The starting design is a nanobody modelled against a VOC family protein.

Target sequence: MGERTSYTPGTFCWVDLVSADQGAAKRFYTSLFGWDYEDLPLGERTFYSVAQVDAQPVAAIVPLPDPSVPPHWNCYVSVEDANAAAARAHELGATVVLPAGDVGDSGRLAVIQDPQGALLSVWQPGEHFGAALVNGPGLLSWNDLLSPDVEASAAFYRELFAWTIEEIPEAQGQYWSIANDGNLNGGLMPMPPGGHPAWNLYFGVEDAEAAITRAAELGAETLMGPTPVPSGRFAVLRDPENAVFSVVDGQFDP

Starting nanobody, numbered sequentially rather than by an antibody scheme: QVQLQESGGGLVQPGGSLRLSCAASGFTSSRYIMRWYRQAPGEEREFVAFILGGGPIFNYADSVKGRFTISRDNGKNTLYLQMNSLKPEDTAVYFCVASVTSTKQSWGQGTQVTVSS

A model of the two together, with the target as the first chain:
């Protein structure tokens, strides 16, 4: 389990779920991850529900902005200047879905859709720098891009964030590493047939098989796994609202 | 300053087992691509296995699949290679390698494994 007090620009820093039934989503993820919540007002009767472990922020759950948007998890990358990042992304062929704007005193947010179709949020920290705990049970542990055109996605993100993106030769065309400022920051892989371009996130759990069983009792669906890996096991799930997330158990990074 | 120290090599009979360790210092090994390579006398270095921190990404060379298992202990900042069903062809110096990018690799000194009847 790793503590964080800041994020180097270009590093994944936060995740949140947009949900059609925020109360049900909060109950579901509490059952899987043991989250507590602090509700921050967004409007008269709407809240940004900050998930907490040991009273520290780790993720959030928020109502859908529009009923036509399917529930999904969003990944956030820390940036020095959200306006500049969004403008640069647009120059590189992305669509700016949400122009850069203040989120109170917490920071500035923009949302882009990269040229291959994956949504990504860029975050300029103010009072909120991102997740205070990572890499453990109930905590964000990894991010992968599923791309229909790995080389085009790599070119875009190299220019946008100055990431180093390299095929791992021993993965034989199945995985590229992403490094930011000399540190691993995620991965990039070919999108499976019939899939969608997306940044996929992994949450840690104590036991992947127990998490799958509990999730199924609550109305979730297992899409893949549990699959053994050297560090533990992982699985891909859909929550009851069909938002996709992955879980991983075993050995966690700091 | 990345430092890697392999251990656990030795002489073993065919069909035997050994567990190699790679103690890392000066960095957090789980934030790196960690690899095992081996080199037999007069041969080029050969990939054995890798593990990438943070996700479920790993692979083995075909010659060792099903017999070797890469793992790590983050509490000890140590990478392992469990080698089972050893064959004379596995005789080599085994190296632990750490990298984030392909142009900056750090190599351990190696540990000798000898499989002989």

The binder's CDR2 lies across a hydrophobic stretch of the target that includes Ile168, Tyr175, Val229 and Pro230. Binder Arg35 and Arg72 form salt bridges with target Glu170 and Asp253, respectively, while CDR3 reaches target Thr164 and Glu166. Every structure here, and every gain, loss or lack of change, is a computational estimate rather than a measurement. Each variant is compared with its parent, the best design up to that point.

## Positions 54 and 100

What happens with Gly54→Ile in CDR2 and Val100→His in CDR3? The pair is predicted to be very harmful. In the parent, the Gly54 backbone hydrogen-bonds to target Asp253, and Val100 rests against target Gly182 and Asn183. The variant has no reliable pose. Branched isoleucine may crowd the loop, or histidine may fit poorly, but the two cannot be separated.

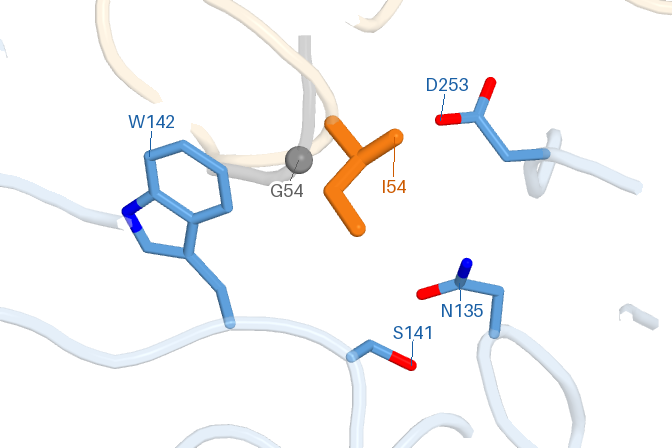
Gly54→Ile near target Trp142 and Asp253, with the old side chain gray, the new one orange and target residues blue. The close-ups each come from a single predicted structure, whose polar contacts are dashed; the description keeps to bonds found in a majority of the models.

## Positions 32 and 101

How do Tyr32→Trp in CDR1 and Thr101→Tyr in CDR3 fare? They are predicted to be harmless, and the parent stays. Trp32, like the tyrosine, only grazes the target around Leu184. Tyr101 keeps the contact with target Thr164 and adds a hydrogen bond to the Gly182 backbone, but extra contacts bring no evident gain.

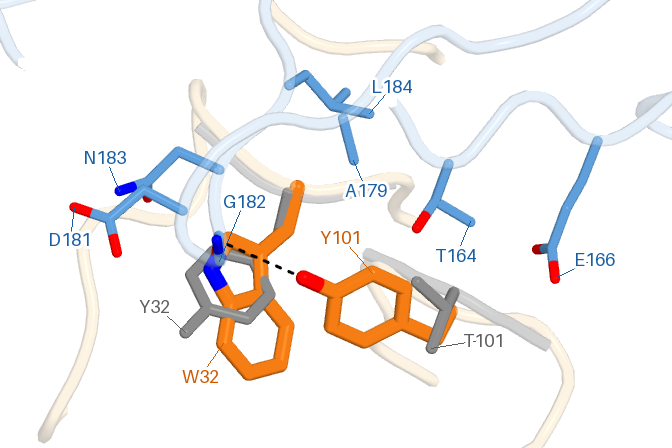
Tyr32→Trp and Thr101→Tyr beside target Thr164, Gly182 and Leu184.

## Position 53

What does Gly53→Asn do in CDR2? It is predicted to be helpful and becomes the parent. Glycine hardly meets the target, whereas the asparagine amide hydrogen-bonds to target Asp253, a partner that binder Ser30 loses. Binder Arg31 also leaves the like charge of target Arg4, packing on Trp142 and hydrogen-bonding to Asn135 and the Ser141 backbone. That rearrangement may matter as much as the new bond.

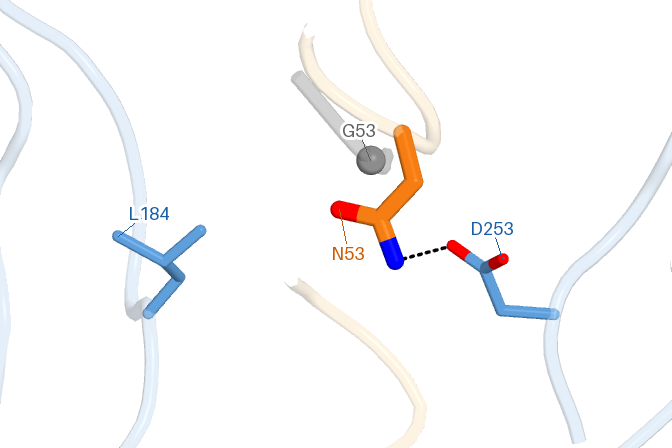
Gly53→Asn beside target Leu184 and Asp253.

## Positions 55 and 59

What follows from Gly55→Met and Asn59→Ser, both in CDR2? The prediction is a harmless exchange, which is not kept. Methionine packs against target Trp142 and Tyr202, where glycine only brushed Ser231. The shorter serine, however, loses Asn59's hydrogen bond to the target Glu170 backbone. A gain and a loss may be cancelling.

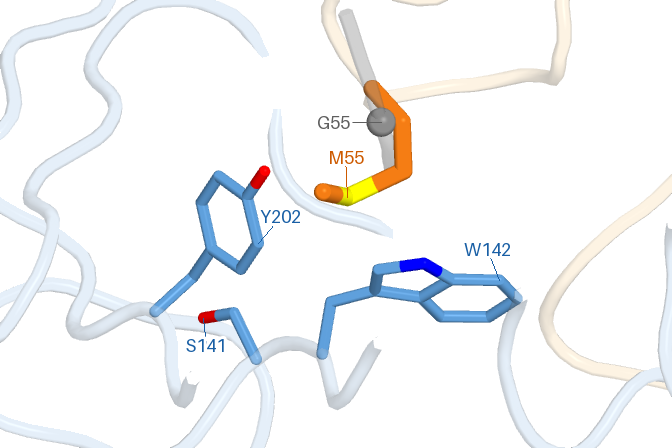
Gly55→Met near target Ser141, Trp142 and Tyr202.

## Positions 32 and 50

How does the binder take Tyr32→His in CDR1 with Phe50→Val in CDR2? This variant is predicted to be severely harmful, and no dependable pose emerges. Tyr32 has little contact to lose, but the Phe50 ring covers target Ile168, Glu170 and Ala171. Valine probably cannot span that surface, though the histidine may share the blame.

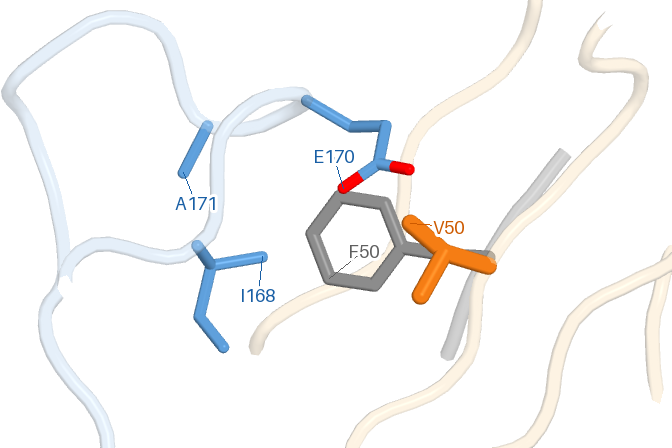
Phe50→Val against target Ile168, Glu170 and Ala171.

## Position 58

What about Phe58→Leu in CDR2? This lone mutation is predicted to be highly harmful. Phe58 lies against target Val229 and Pro230, and with leucine the complex cannot be placed with confidence. Flat aromatic rings stack well on proline, so hydrophobicity alone is apparently not enough.

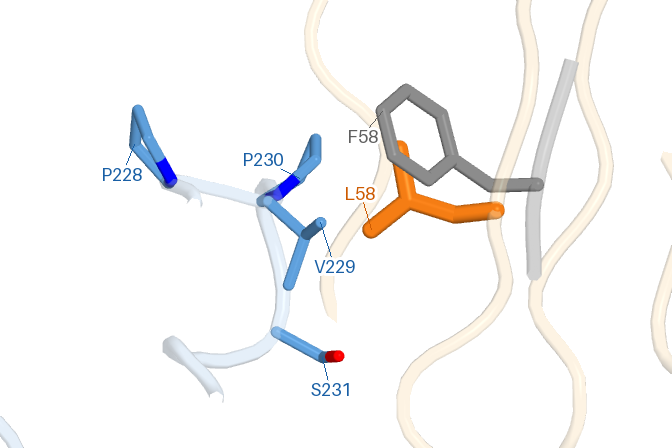
Phe58→Leu beside target Val229 and Pro230.

## Positions 29 and 101

What comes of Ser29→Arg in CDR1 with Thr101→Arg in CDR3? Together they are predicted to be very harmful, leaving no credible pose. In the parent, Ser29 hydrogen-bonds to target Asn183 and Thr101 packs on target Thr164. Position 101 has already accepted tyrosine, so bulk there is an unlikely explanation. Either arginine's charge or reach could be responsible.

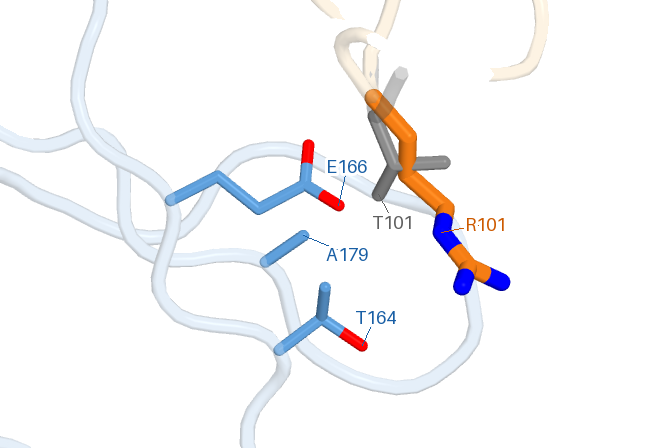
Thr101→Arg near target Thr164, Glu166 and Ala179.

## Position 29

And Ser29→Glu on its own? It is predicted to be harmless, and the parent stands. Glutamate trades serine's hydrogen bond to target Asn183 for simple packing on the same residue, suggesting that this CDR1 bond is dispensable.

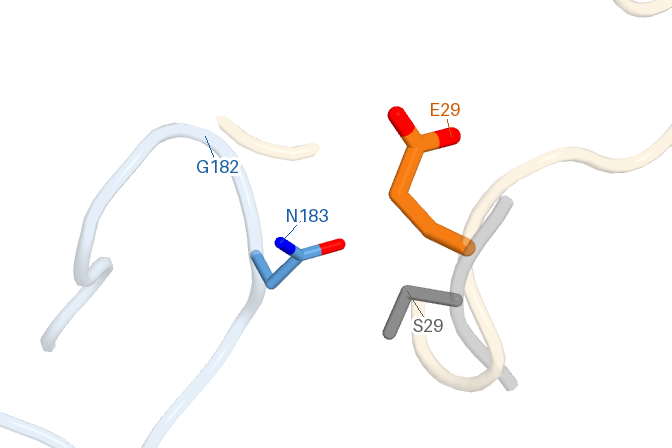
Ser29→Glu beside target Gly182 and Asn183.

## Positions 52 and 54

Where do Leu52→Ser and Gly54→Tyr leave CDR2? The predicted effect is strongly harmful, with no trustworthy pose. Leu52 packs on target Trp142 and Tyr175, a hydrophobic contact that small, polar serine is unlikely to replace. Tyrosine also adds a large ring where glycine just skims target Trp142 and Asp253. Either change could explain the result.

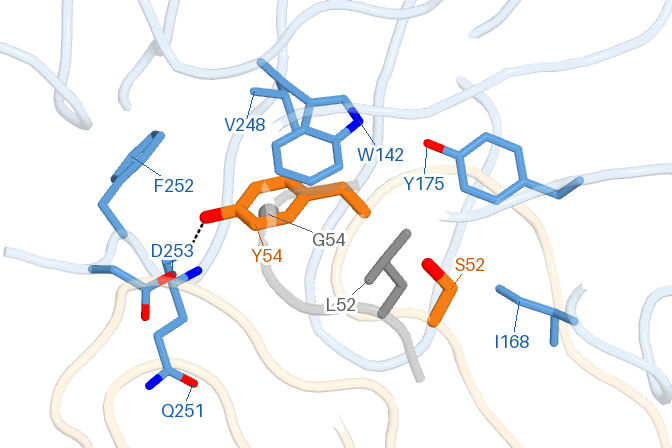
Leu52→Ser and Gly54→Tyr among target Trp142, Tyr175 and Asp253.

## Positions 30 and 57

What is the effect of Ser30→Ala in CDR1 and Ile57→Val in CDR2? The pair is predicted to be helpful, and both are carried forward. Alanine gives up serine's packing and backbone hydrogen bond with target Pro254, while valine keeps isoleucine's contact with target Tyr175. These contacts do not explain the improvement.

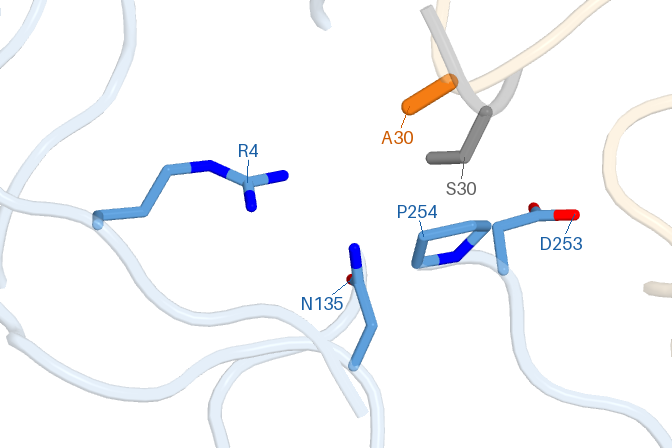
Ser30→Ala near target Asp253 and Pro254.

## Positions 54 and 55

How does CDR2 respond to Gly54→Pro with Gly55→Ala? This variant is predicted to be very helpful and becomes the parent. The glycines offered almost no contact. Now Pro54 packs on target Ser141, Trp142 and Val248, and Ala55 on Trp142 and Tyr175, although binder Leu52 lets go of Tyr175.

Compact side chains plausibly fill the space while stiffening the loop. That would fit the poor showing of larger isoleucine and tyrosine at 54, but none of these mutations is tested alone.

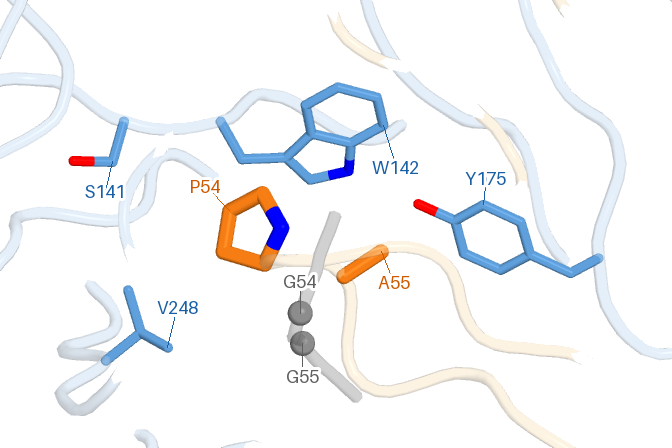
Gly54→Pro and Gly55→Ala against target Ser141, Trp142, Tyr175 and Val248, with the old binder laid onto the new pose.

## Positions 32 and 33

What do Tyr32→Ala and Ile33→Asn do in CDR1? They are predicted to be very harmful. Ile33 packs on target Ile168, which polar asparagine scarcely reaches. Despite a few new contacts elsewhere, binder Pro54 loses target Val248, and binder Arg72 loses its salt bridge to Asp253.

Position 32 only grazes target Leu184 either way. Still, tryptophan there is tolerated while histidine and alanine both appear in much poorer variants, so a large ring may support the loop itself.

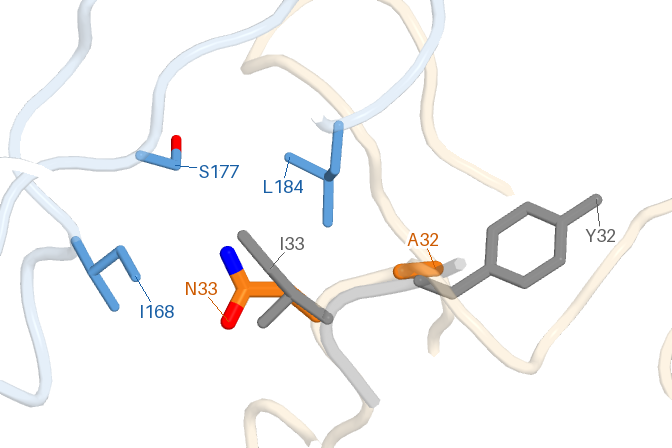
Tyr32→Ala and Ile33→Asn near target Ile168, Ser177 and Leu184.

## Positions 30 and 103

What changes with Ala30→Ser in CDR1 and Thr103→Glu in CDR3? The pair is predicted to be harmless and is not adopted. The restored serine hydrogen-bonds to target Asn183, which alanine barely meets, and position 103 has no lasting target contact with either side chain. Alanine at 30 therefore seems inessential in this parent.

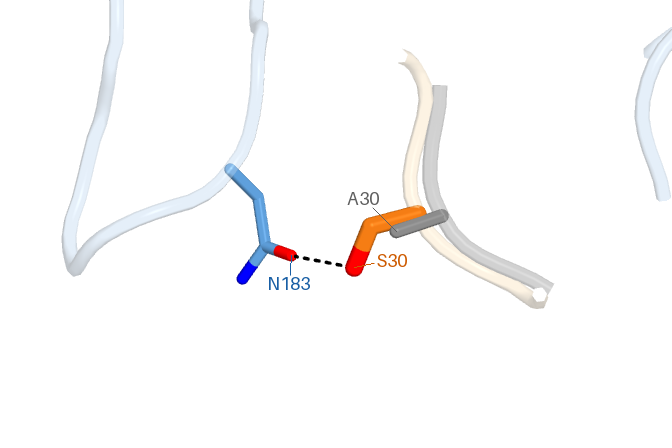
Ala30→Ser beside target Asn183.

## Position 56

How does Pro56→Glu in CDR2 turn out? It is predicted to be harmful. Proline nestles against the rings of target Tyr202 and Phe234, whereas glutamate leaves both and packs on Val229. A flexible, charged side chain probably suits this aromatic patch poorly.

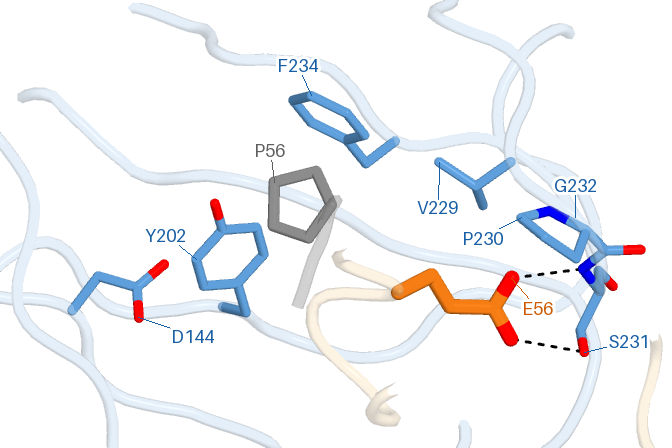
Pro56→Glu near target Tyr202, Val229 and Phe234.

## Position 102

What does Ser102→Lys bring to CDR3? The swap is predicted to be harmless, so the parent remains. The backbone hydrogen bond to target Glu166 survives, while serine's side-chain bond gives way to packing. Despite the opposite charges, no salt bridge appears.

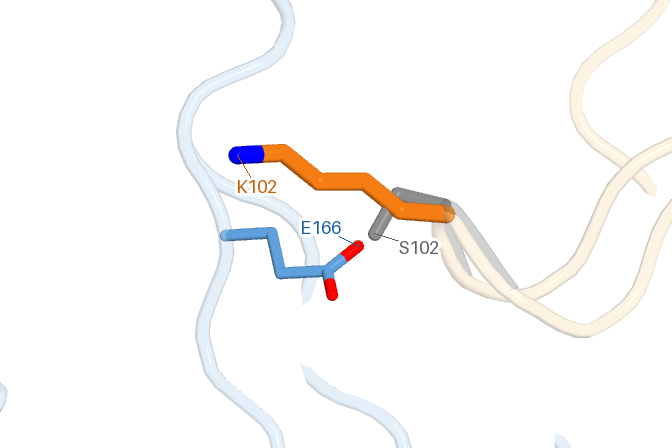
Ser102→Lys beside target Glu166.

## What the target wants

The best design carries Ser30→Ala, Gly53→Asn, Gly54→Pro, Gly55→Ala and Ile57→Val. It is predicted to be far better than the start, with a confidently modelled interface.

Final sequence: QVQLQESGGGLVQPGGSLRLSCAASGFTSARYIMRWYRQAPGEEREFVAFILNPAPVFNYADSVKGRFTISRDNGKNTLYLQMNSLKPEDTAVYFCVASVTSTKQSWGQGTQVTVSS

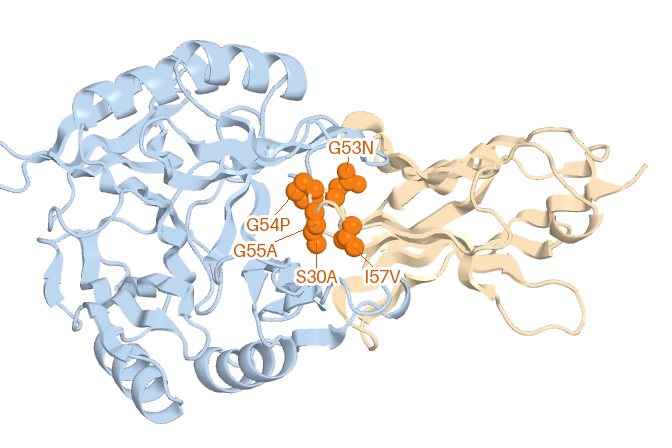
The whole final complex, with the target pale blue, the binder pale orange and side chains that differ from the start as orange spheres.

The predictions favor a close-fitting, hydrophobic CDR2. That means compact Pro54 and Ala55 against target Trp142, Pro56 against Tyr202 and Phe234, and aromatic Phe58 over Val229 and Pro230. Paired mutations suggest, less firmly, keeping hydrophobic Ile33 and Phe50 on target Ile168, Leu52 on Trp142, and a large ring at binder position 32.

Asparagine is favored over glycine at 53, although its hydrogen bond is absent from the final model. There, binder Arg31 and Arg72 pair with target Asp253, and binder Arg35 with Glu170, though these arginines are never varied.

Binder positions 29, 30, 101, 102 and 103 each tolerate some change, with no clear predicted reward for extra hydrogen bonds. The predictions argue against leucine at 58 and glutamate at 56, and more tentatively against bulk at 54, small or polar replacements at 33, 50 and 52, and arginines at 29 and 101 together.